Designing a nanobody against a DUF7674 domain-containing protein

The target was a DUF7674 domain-containing protein from Bacteroidota: MRNQVKTASSKAIQFAEITKNLIRKGNIARAKRCLGIAEQMLKSGNAETKNAISNIYVFSVSTFMEIHKCTIANLFPPMLRKEYIAQVNASGV

The starting nanobody, numbered sequentially along its chain, was: QLQLVESGGGLVQAGGSMRLSCAASRNIENYGLGWHRQAPGKQRELVAKIRSDVTVYADSVKGRFTISRDNTKNTVYLQMNSLKVEDTAVYYCAAREYGGGEAYWGQGTQVTVSS

Here is the predicted structure of the unmutated complex.
């Protein structure tokens, strides 16, 4: 059995799954704490971390929230919300 | 398959208002929705887009146009105020299901703004 090297990308994938699972369970308080941590990583992380939060975490969590009818602009802290709006603006349809 | 049918276009005086409607053939609550337009001799351009509780507008229409949706009527709207001659175009409704997938387009409705 081979151990997988953890990257910023793989960590962001796991973090997004944790956040989505908390939302599924209705644990909004803990989900907001996860969003707050992601917010700080987007503000203060290195380039690799910022990229993983932007392109993996925000994309994955916002897609989940769209499907599950969560209010993204209301729940996302400012930097994550700005990133989501940028991603919406850049998408085709 | 999702079918989209625009209505509400026509002739309007500059400075006037008009509301476009786009009726979908099924429930739209799982869709991001948008309005695009194409003026004669120009490329199609985004006018407004709504996903979840977020809206995005082209700079040329900010403050004048409002996109909205009514999931109970499977309809998306574009309220156009303070119309200008340069708003003259065919307006298209577009949709894409959340989580990826095909984009669907309406056939378009003509808006003509006269001076």
């Amino acid at each position: 059995m081979r151990n997988q090297v953890k990257t910023a990308s793989s960590k962001a994938i796991q973090f997004a799954e944790i956040t989505k699972n908390l939302i599924r369970k209705g644990n909004i308080a803990r989900a907001k704490r996860c969003l707050g941590i992601a917010e700080q990583m987007l503000k203060s992380g290195n380039a690799e971390t910022k990229n993983a939060i932007s392109n993996i975490y925000v994309f994955s969590v916002s897609t989940f929230m769209e499907i599950h009818k969560c209010t993204i602009a209301n729940l996302f802290p400012p930097m994550l919300r700005k990133e989501y709006i940028a991603q919406v603006n850049a998408s085709g349809v | 398959q999702l079918q989209l049918v625009e209505s509400g276009g026509g002739l309007v005086q500059a400075g006037g208002s008009m509301r476009l409607s786009c009726a979908a053939s099924r429930n739209i609550e799982n869709y991001g929705l948008g309005w695009h337009r194409q003026a004669p001799g120009k490329q199609r351009e985004l006018v407004a887009k709504i996903r979840s509780d977020v809206t995005v507008y082209a700079d040329s229409v900010k403050g004048r146009f409002t996109i909205s949706r009514d999931n109970t009527k499977n309809t998306v709207y574009l309220q156009m105020n303070s119309l200008k001659v340069e708003d003259t175009a065919v307006y298209y409704c577009a949709a894409r299901e959340y989580g990826g997938g095909e984009a669907y387009w309406g056939q378009g409705t003509q808006v003509t703004v006269s001076s």

All structures and effects on binding were computed, not measured.

1. The first variant carried Gly32Ala in the binder's CDR1, where glycine had no consistent contact with the target. It scored far below the starting sequence. No reliable binding pose emerged, so the contacts could not explain the cost of the added methyl group.

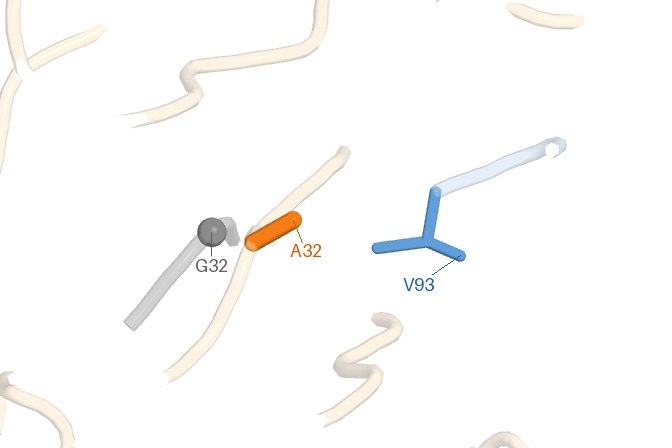
Gly32Ala near target Val93, with the old side chain in gray, the new one in orange and target residues in blue. In every panel, a dashed line is a polar contact in that particular model; the text counts only contacts that most of the models share.

2. Arg96Gly and Tyr98Leu were made together in CDR3, where the arginine had rested on target Val93 and the tyrosine on target Glu66 and Ile67. Predicted binding was greatly reduced, and the complex could not be modelled with confidence. Lost packing was a plausible cause, although neither substitution could be blamed alone.

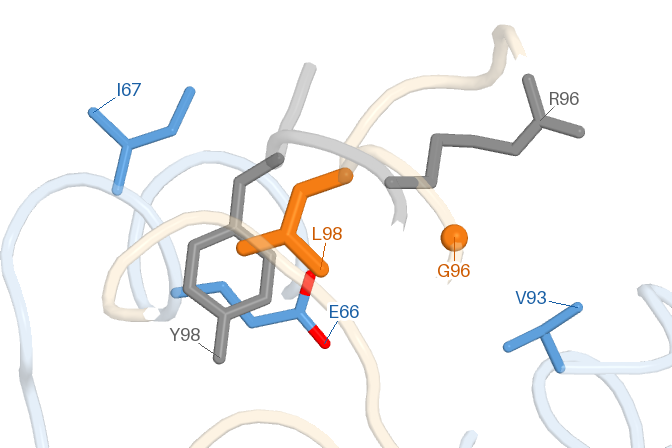
Arg96Gly and Tyr98Leu with target Glu66, Ile67 and Val93.

3. Ala103Gly removed a CDR3 methyl group that lay against target Val93. Predicted binding was essentially unchanged. Glycine only grazed the valine, suggesting that this packing had contributed little, and the parent sequence kept its alanine.

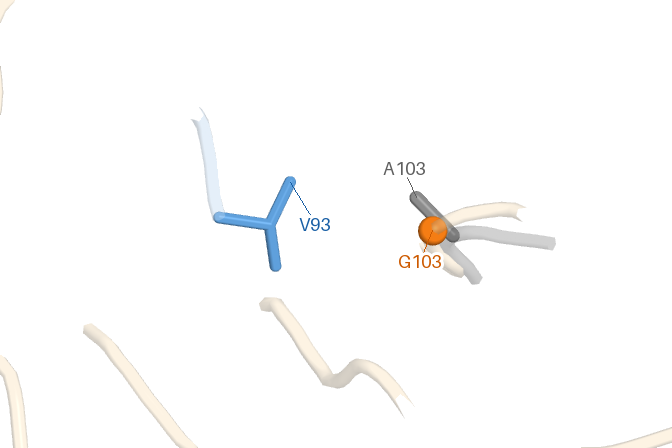
Ala103Gly beside target Val93.

4. Ala94Glu replaced a CDR3 alanine that had only brushed target Val93. The variant ranked far worse than the parent sequence and had no dependable pose. A longer, charged side chain may have been hard to accommodate near the nonpolar valine.

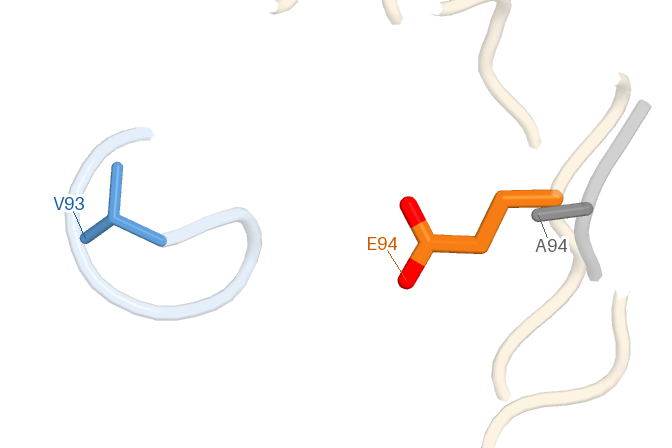
Ala94Glu with target Val93.

5. In CDR2, Arg51Pro replaced an arginine that formed a salt bridge with target Glu66 and leaned on target Val88. Predicted affinity fell. Proline touched target Tyr84 and Val88, but the salt bridge was gone, as were hydrogen bonds from binder Lys49 to target Ser91 and from binder Ser52 to the target Cys70 backbone. New contacts through binder Ser52 and Val54 apparently did not compensate.

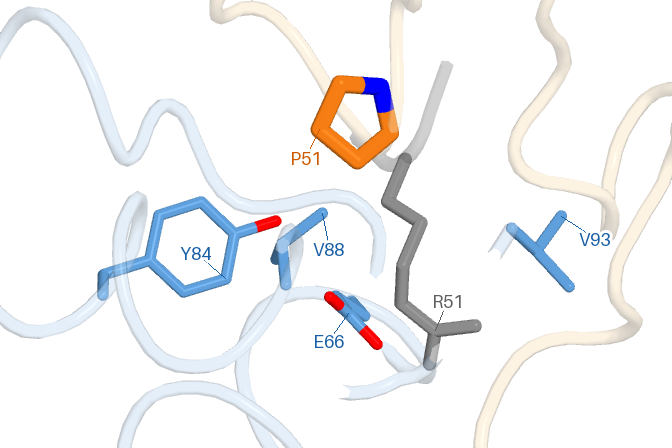
Arg51Pro with target Glu66, Tyr84, Val88 and Val93.

6. Asp53Ser changed a CDR2 aspartate that lay along target Thr71, Ile72 and Ala73 and hydrogen-bonded to the backbone of the last two. This was a much poorer predicted binder, with no convincing placement on the target. Serine may have been too small to maintain those contacts or offer others.

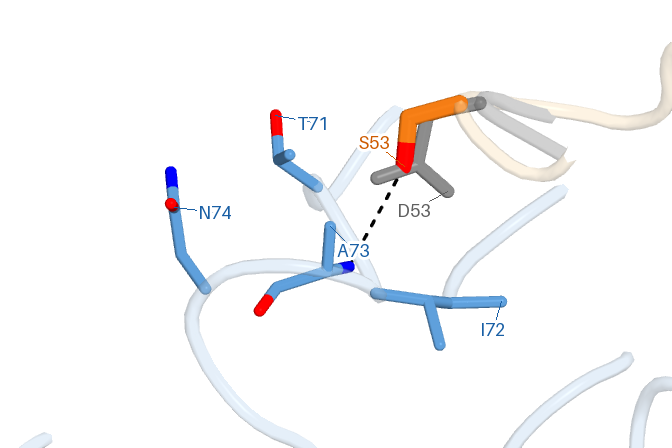
Asp53Ser with target Thr71, Ile72, Ala73 and Asn74.

7. Arg96Tyr put an aromatic ring in place of the CDR3 arginine resting on target Val93. The variant scored far below the parent sequence, and its pose was uncertain. Together with variant 2, this suggested a need for arginine's flexible reach or polar tip.

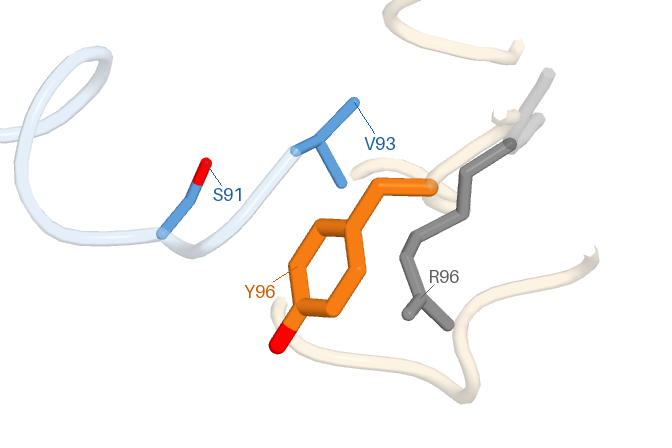
Arg96Tyr with target Ser91 and Val93.

8. Ser52Gly removed the side chain of a CDR2 serine that hydrogen-bonded to the target Cys70 backbone and touched target Ile72. Predicted affinity fell sharply, and no trustworthy pose was found. Losing the hydroxyl, loosening the loop or both could have been responsible.

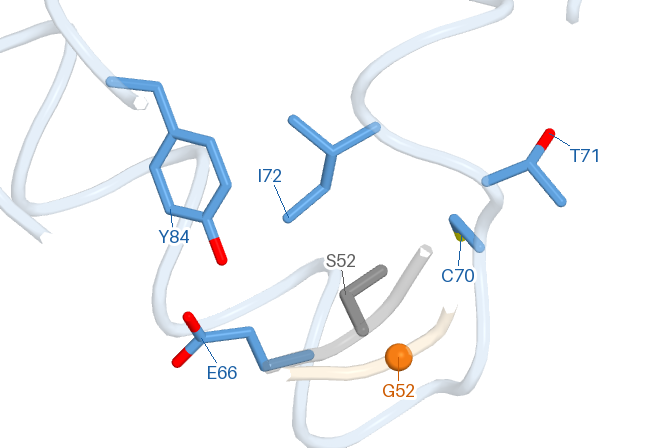
Ser52Gly laid onto the pose of the parent sequence, with target Glu66, Cys70, Thr71, Ile72 and Tyr84.

9. Ser52Thr and Asp53Leu together changed the CDR2 pair that held the target stretch from Cys70 to Ala73. The variant ranked better and became the parent sequence. Thr52 hydrogen-bonded to the target Glu66 backbone and sat against Glu66 and Lys69, while Leu53 settled on target Met65, Glu66 and Tyr84. Binder Glu29, Val54 and Arg96 gained contacts, whereas Lys49 lost a hydrogen bond and Val56 lost its packing. The pair had switched partners, probably because the nonpolar parts of these helical residues suited leucine while threonine preserved a hydroxyl. Their separate contributions remained unknown.

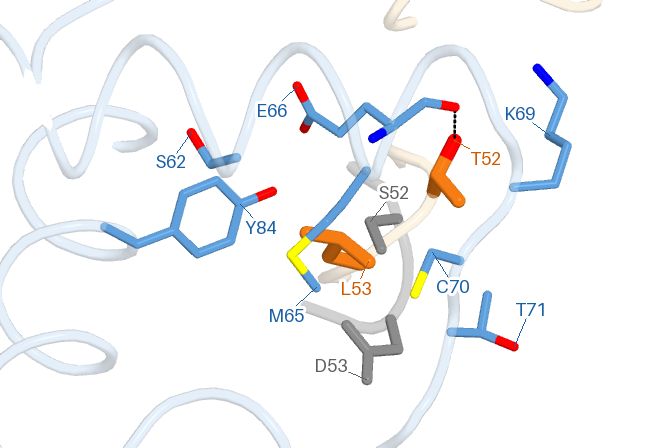
Ser52Thr and Asp53Leu among target residues including Met65, Glu66, Lys69 and Tyr84.

10. Glu29Trp altered a CDR1 residue whose backbone hydrogen-bonded to target Lys69. Predicted binding was strongly reduced, leaving no reliable model of the complex. The bulky ring may have disturbed the loop, and a negative charge near the lysine was also lost.

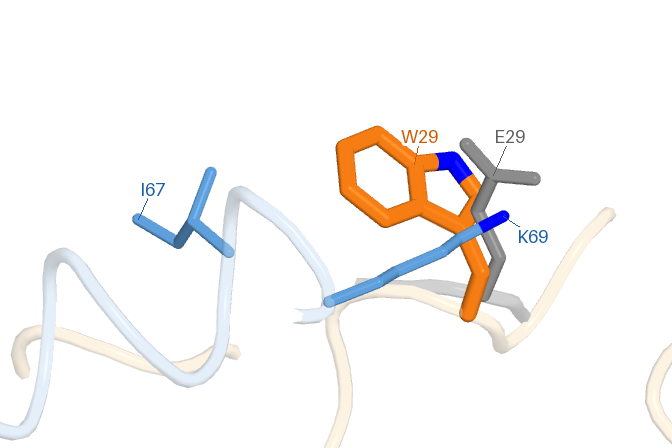
Glu29Trp with target Ile67 and Lys69.

11. Val56Ile lengthened a CDR2 side chain that by then only skimmed target Asn89. Predicted affinity rose, and the substitution was carried forward. Isoleucine reached target Val88, so its extra carbon probably restored hydrophobic packing lost in variant 9.

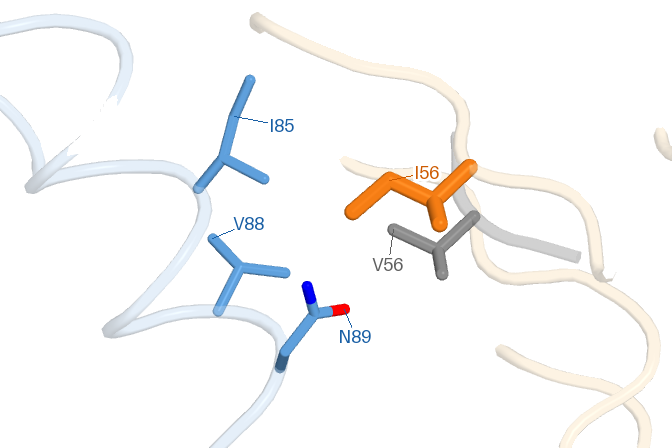
Val56Ile with target Ile85, Val88 and Asn89.

12. Lys49Leu replaced a CDR2 lysine that lay against target Val88 and Val93 and hydrogen-bonded to their backbones. The variant was a better predicted binder and became the parent sequence. Leucine nestled against target Val88, Gly92 and Val93. Binder His36 gained a hydrogen bond to the Gly92 backbone, and binder Arg51 gained one to the Val93 backbone while also packing on that residue. A nonpolar side chain likely suited the two valines, with its neighbours taking over the polar work.

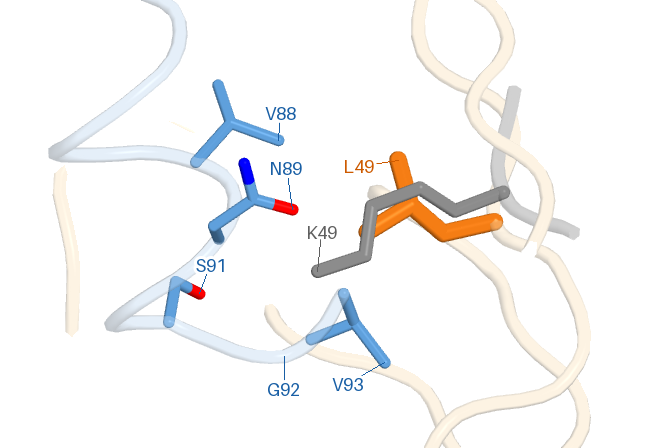
Lys49Leu with target Val88, Asn89, Ser91, Gly92 and Val93.

13. Leu33Trp in CDR1 and Ala95Ile in CDR3 enlarged two residues in faint contact with target Val93. The pair scored below the parent sequence. Neither larger side chain engaged the valine any further. Binder Glu29 traded its backbone hydrogen bond to target Lys69 for a salt bridge, and binder Leu46 and Ile56 gained packing. These contacts did not clearly explain the loss.

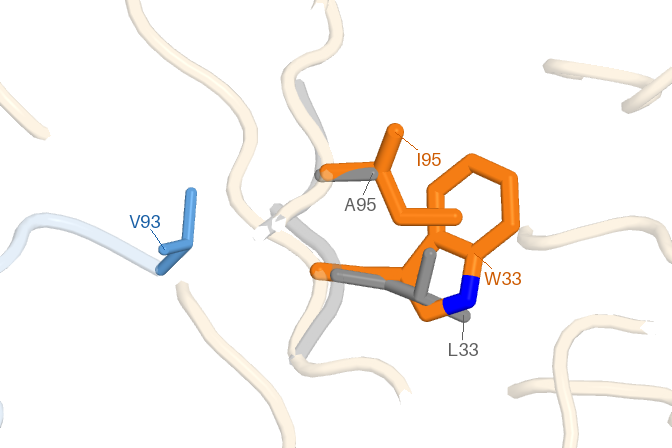
Leu33Trp and Ala95Ile with target Val93.

14. Thr52Asp placed a carboxylate where the CDR2 threonine had bonded to the target Glu66 backbone and touched Glu66 and Lys69. The variant ranked far worse. Aspartate formed a salt bridge with target Lys69 but lost the Glu66 contacts, and binder Leu49 came away from target Val93. Its side chain could not donate a hydrogen bond and may have been repelled by Glu66, costs that apparently outweighed the new ion pair.

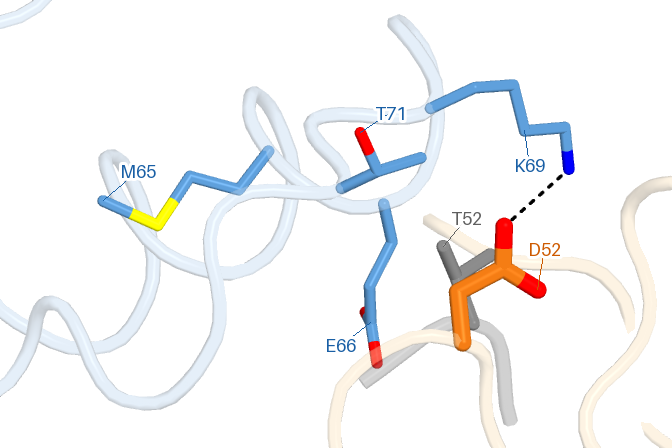
Thr52Asp with target Met65, Glu66, Lys69 and Thr71.

15. Gly99Ser added a small polar side chain where CDR3 brushed target Phe59 and Thr63. It scored about level with the parent sequence and was not kept. Serine remained just as peripheral, and new backbone hydrogen bonds from binder Thr52, Leu53 and Tyr98 brought no evident benefit.

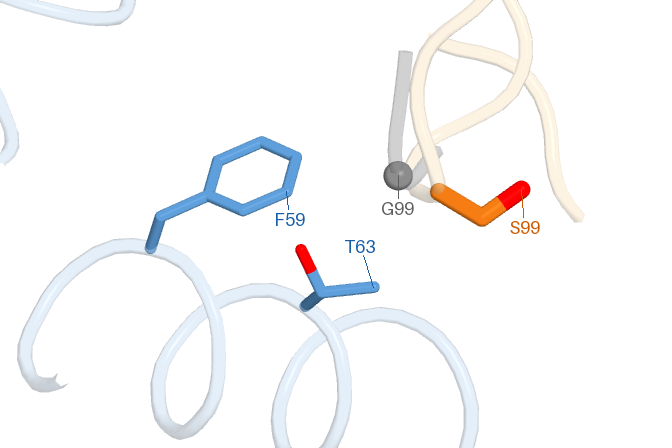
Gly99Ser with target Phe59 and Thr63.

16. Val54Asn exchanged the CDR2 valine lying against target Tyr84 and Val88 for a polar residue of similar size. Predicted binding was reduced. Asparagine kept the Tyr84 contact but lost Val88. Among other shifts, binder Leu53 left target Tyr84 and binder Asn30 lost its hydrogen bond to target Lys69. An amide was probably a poor match for this hydrophobic patch.

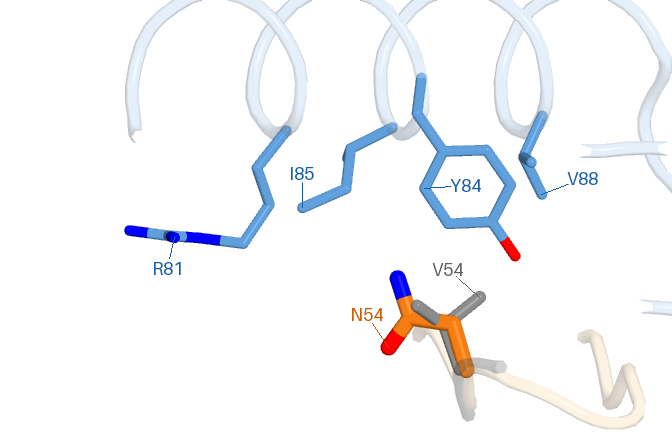
Val54Asn with target Arg81, Tyr84, Ile85 and Val88.

17. Thr52His and Leu53Glu replaced the CDR2 pair that covered target Met65, Glu66, Lys69 and Tyr84. Predicted affinity fell steeply. Histidine touched target Lys69 and bonded to the Cys70 backbone, while glutamate lay only on target Thr71. Binder Glu29, Leu49 and Arg96 also lost contacts. Leaving the helical surface likely caused the drop, though the two substitutions could not be judged separately.

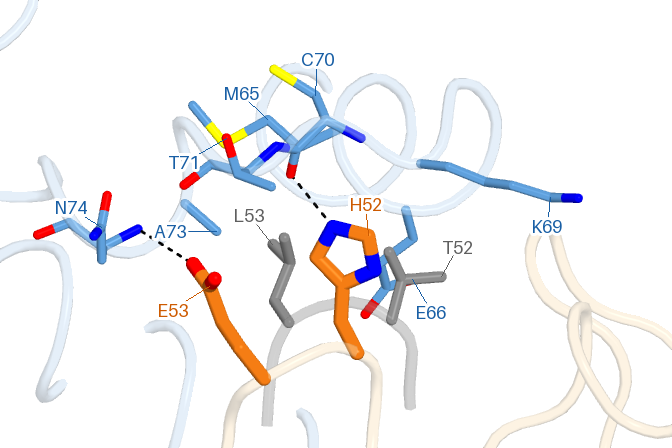
Thr52His and Leu53Glu among target residues including Met65, Glu66, Lys69, Cys70 and Thr71.

18. Ala95Met lengthened a CDR3 residue that scarcely met target Val93. The variant ranked about the same and was not carried forward. Methionine made no closer contact, suggesting that a flexible side chain was tolerated here but added nothing to the interface.

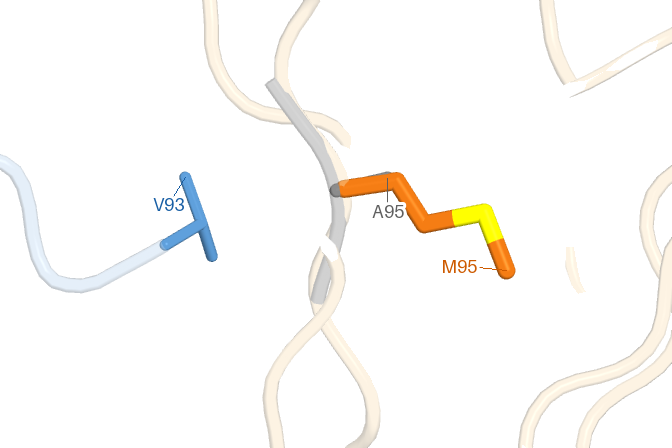
Ala95Met with target Val93.

19. Gly32Ala was tried again in the current parent sequence, where the CDR1 glycine lightly touched target Val93. Predicted binding was about unchanged, and glycine was retained. Alanine pressed against Val93, while binder Leu49 lost contact with target Gly92. The contrast with variant 1 suggested that a substitution's cost depended on the rest of the interface.

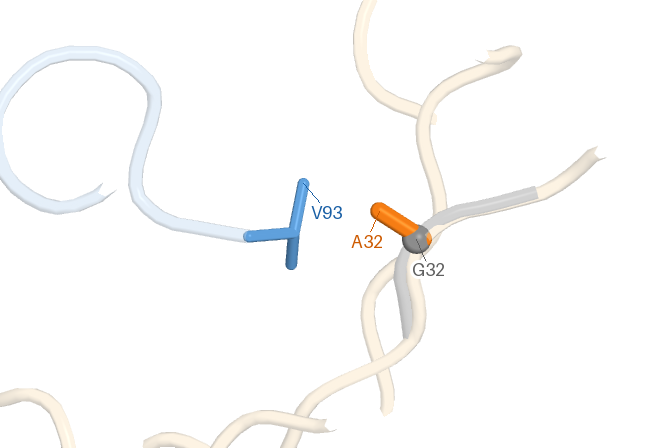
Gly32Ala in the current parent sequence, beside target Val93.

The best design was variant 12, which combined Lys49Leu, Ser52Thr, Asp53Leu and Val56Ile. It ranked far better than the starting nanobody, and its interface was predicted with confidence.

Its sequence was: QLQLVESGGGLVQAGGSMRLSCAASRNIENYGLGWHRQAPGKQRELVALIRTLVTIYADSVKGRFTISRDNTKNTVYLQMNSLKVEDTAVYYCAAREYGGGEAYWGQGTQVTVSS

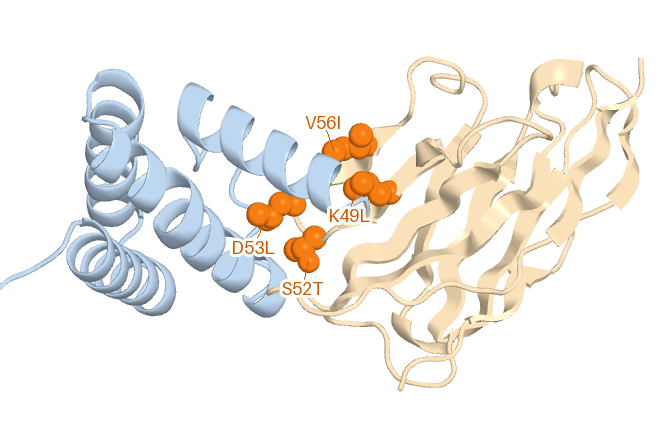
The final complex, with the target in pale blue, the binder in pale orange and the side chains that differ from the start as orange spheres.

The predictions favored a binder with a largely hydrophobic CDR2 face. Binder Leu49, Val54 and Ile56 gathered around target Val88, with Leu49 extending to Gly92 and Val93, while binder Leu53 covered target Met65, Glu66 and Tyr84. Beside these aliphatic side chains, the favored polar residues were arginine at binder position 51, for a salt bridge with target Glu66, and threonine at 52, for a hydrogen bond to that residue's backbone.

Outside CDR2, the predictions favored keeping binder Glu29 near target Lys69 and binder Arg96 against target Ser91 and Val93. Binder Asn30, His36 and Tyr98 also made contacts, but none was changed on its own. The substitutions to avoid were proline at 51, glycine or aspartate at 52, serine at 53, asparagine at 54, glutamate at 94, and the aromatic rings tried at 29 and 96. Extra bulk at binder positions that only grazed the target brought no predicted gain.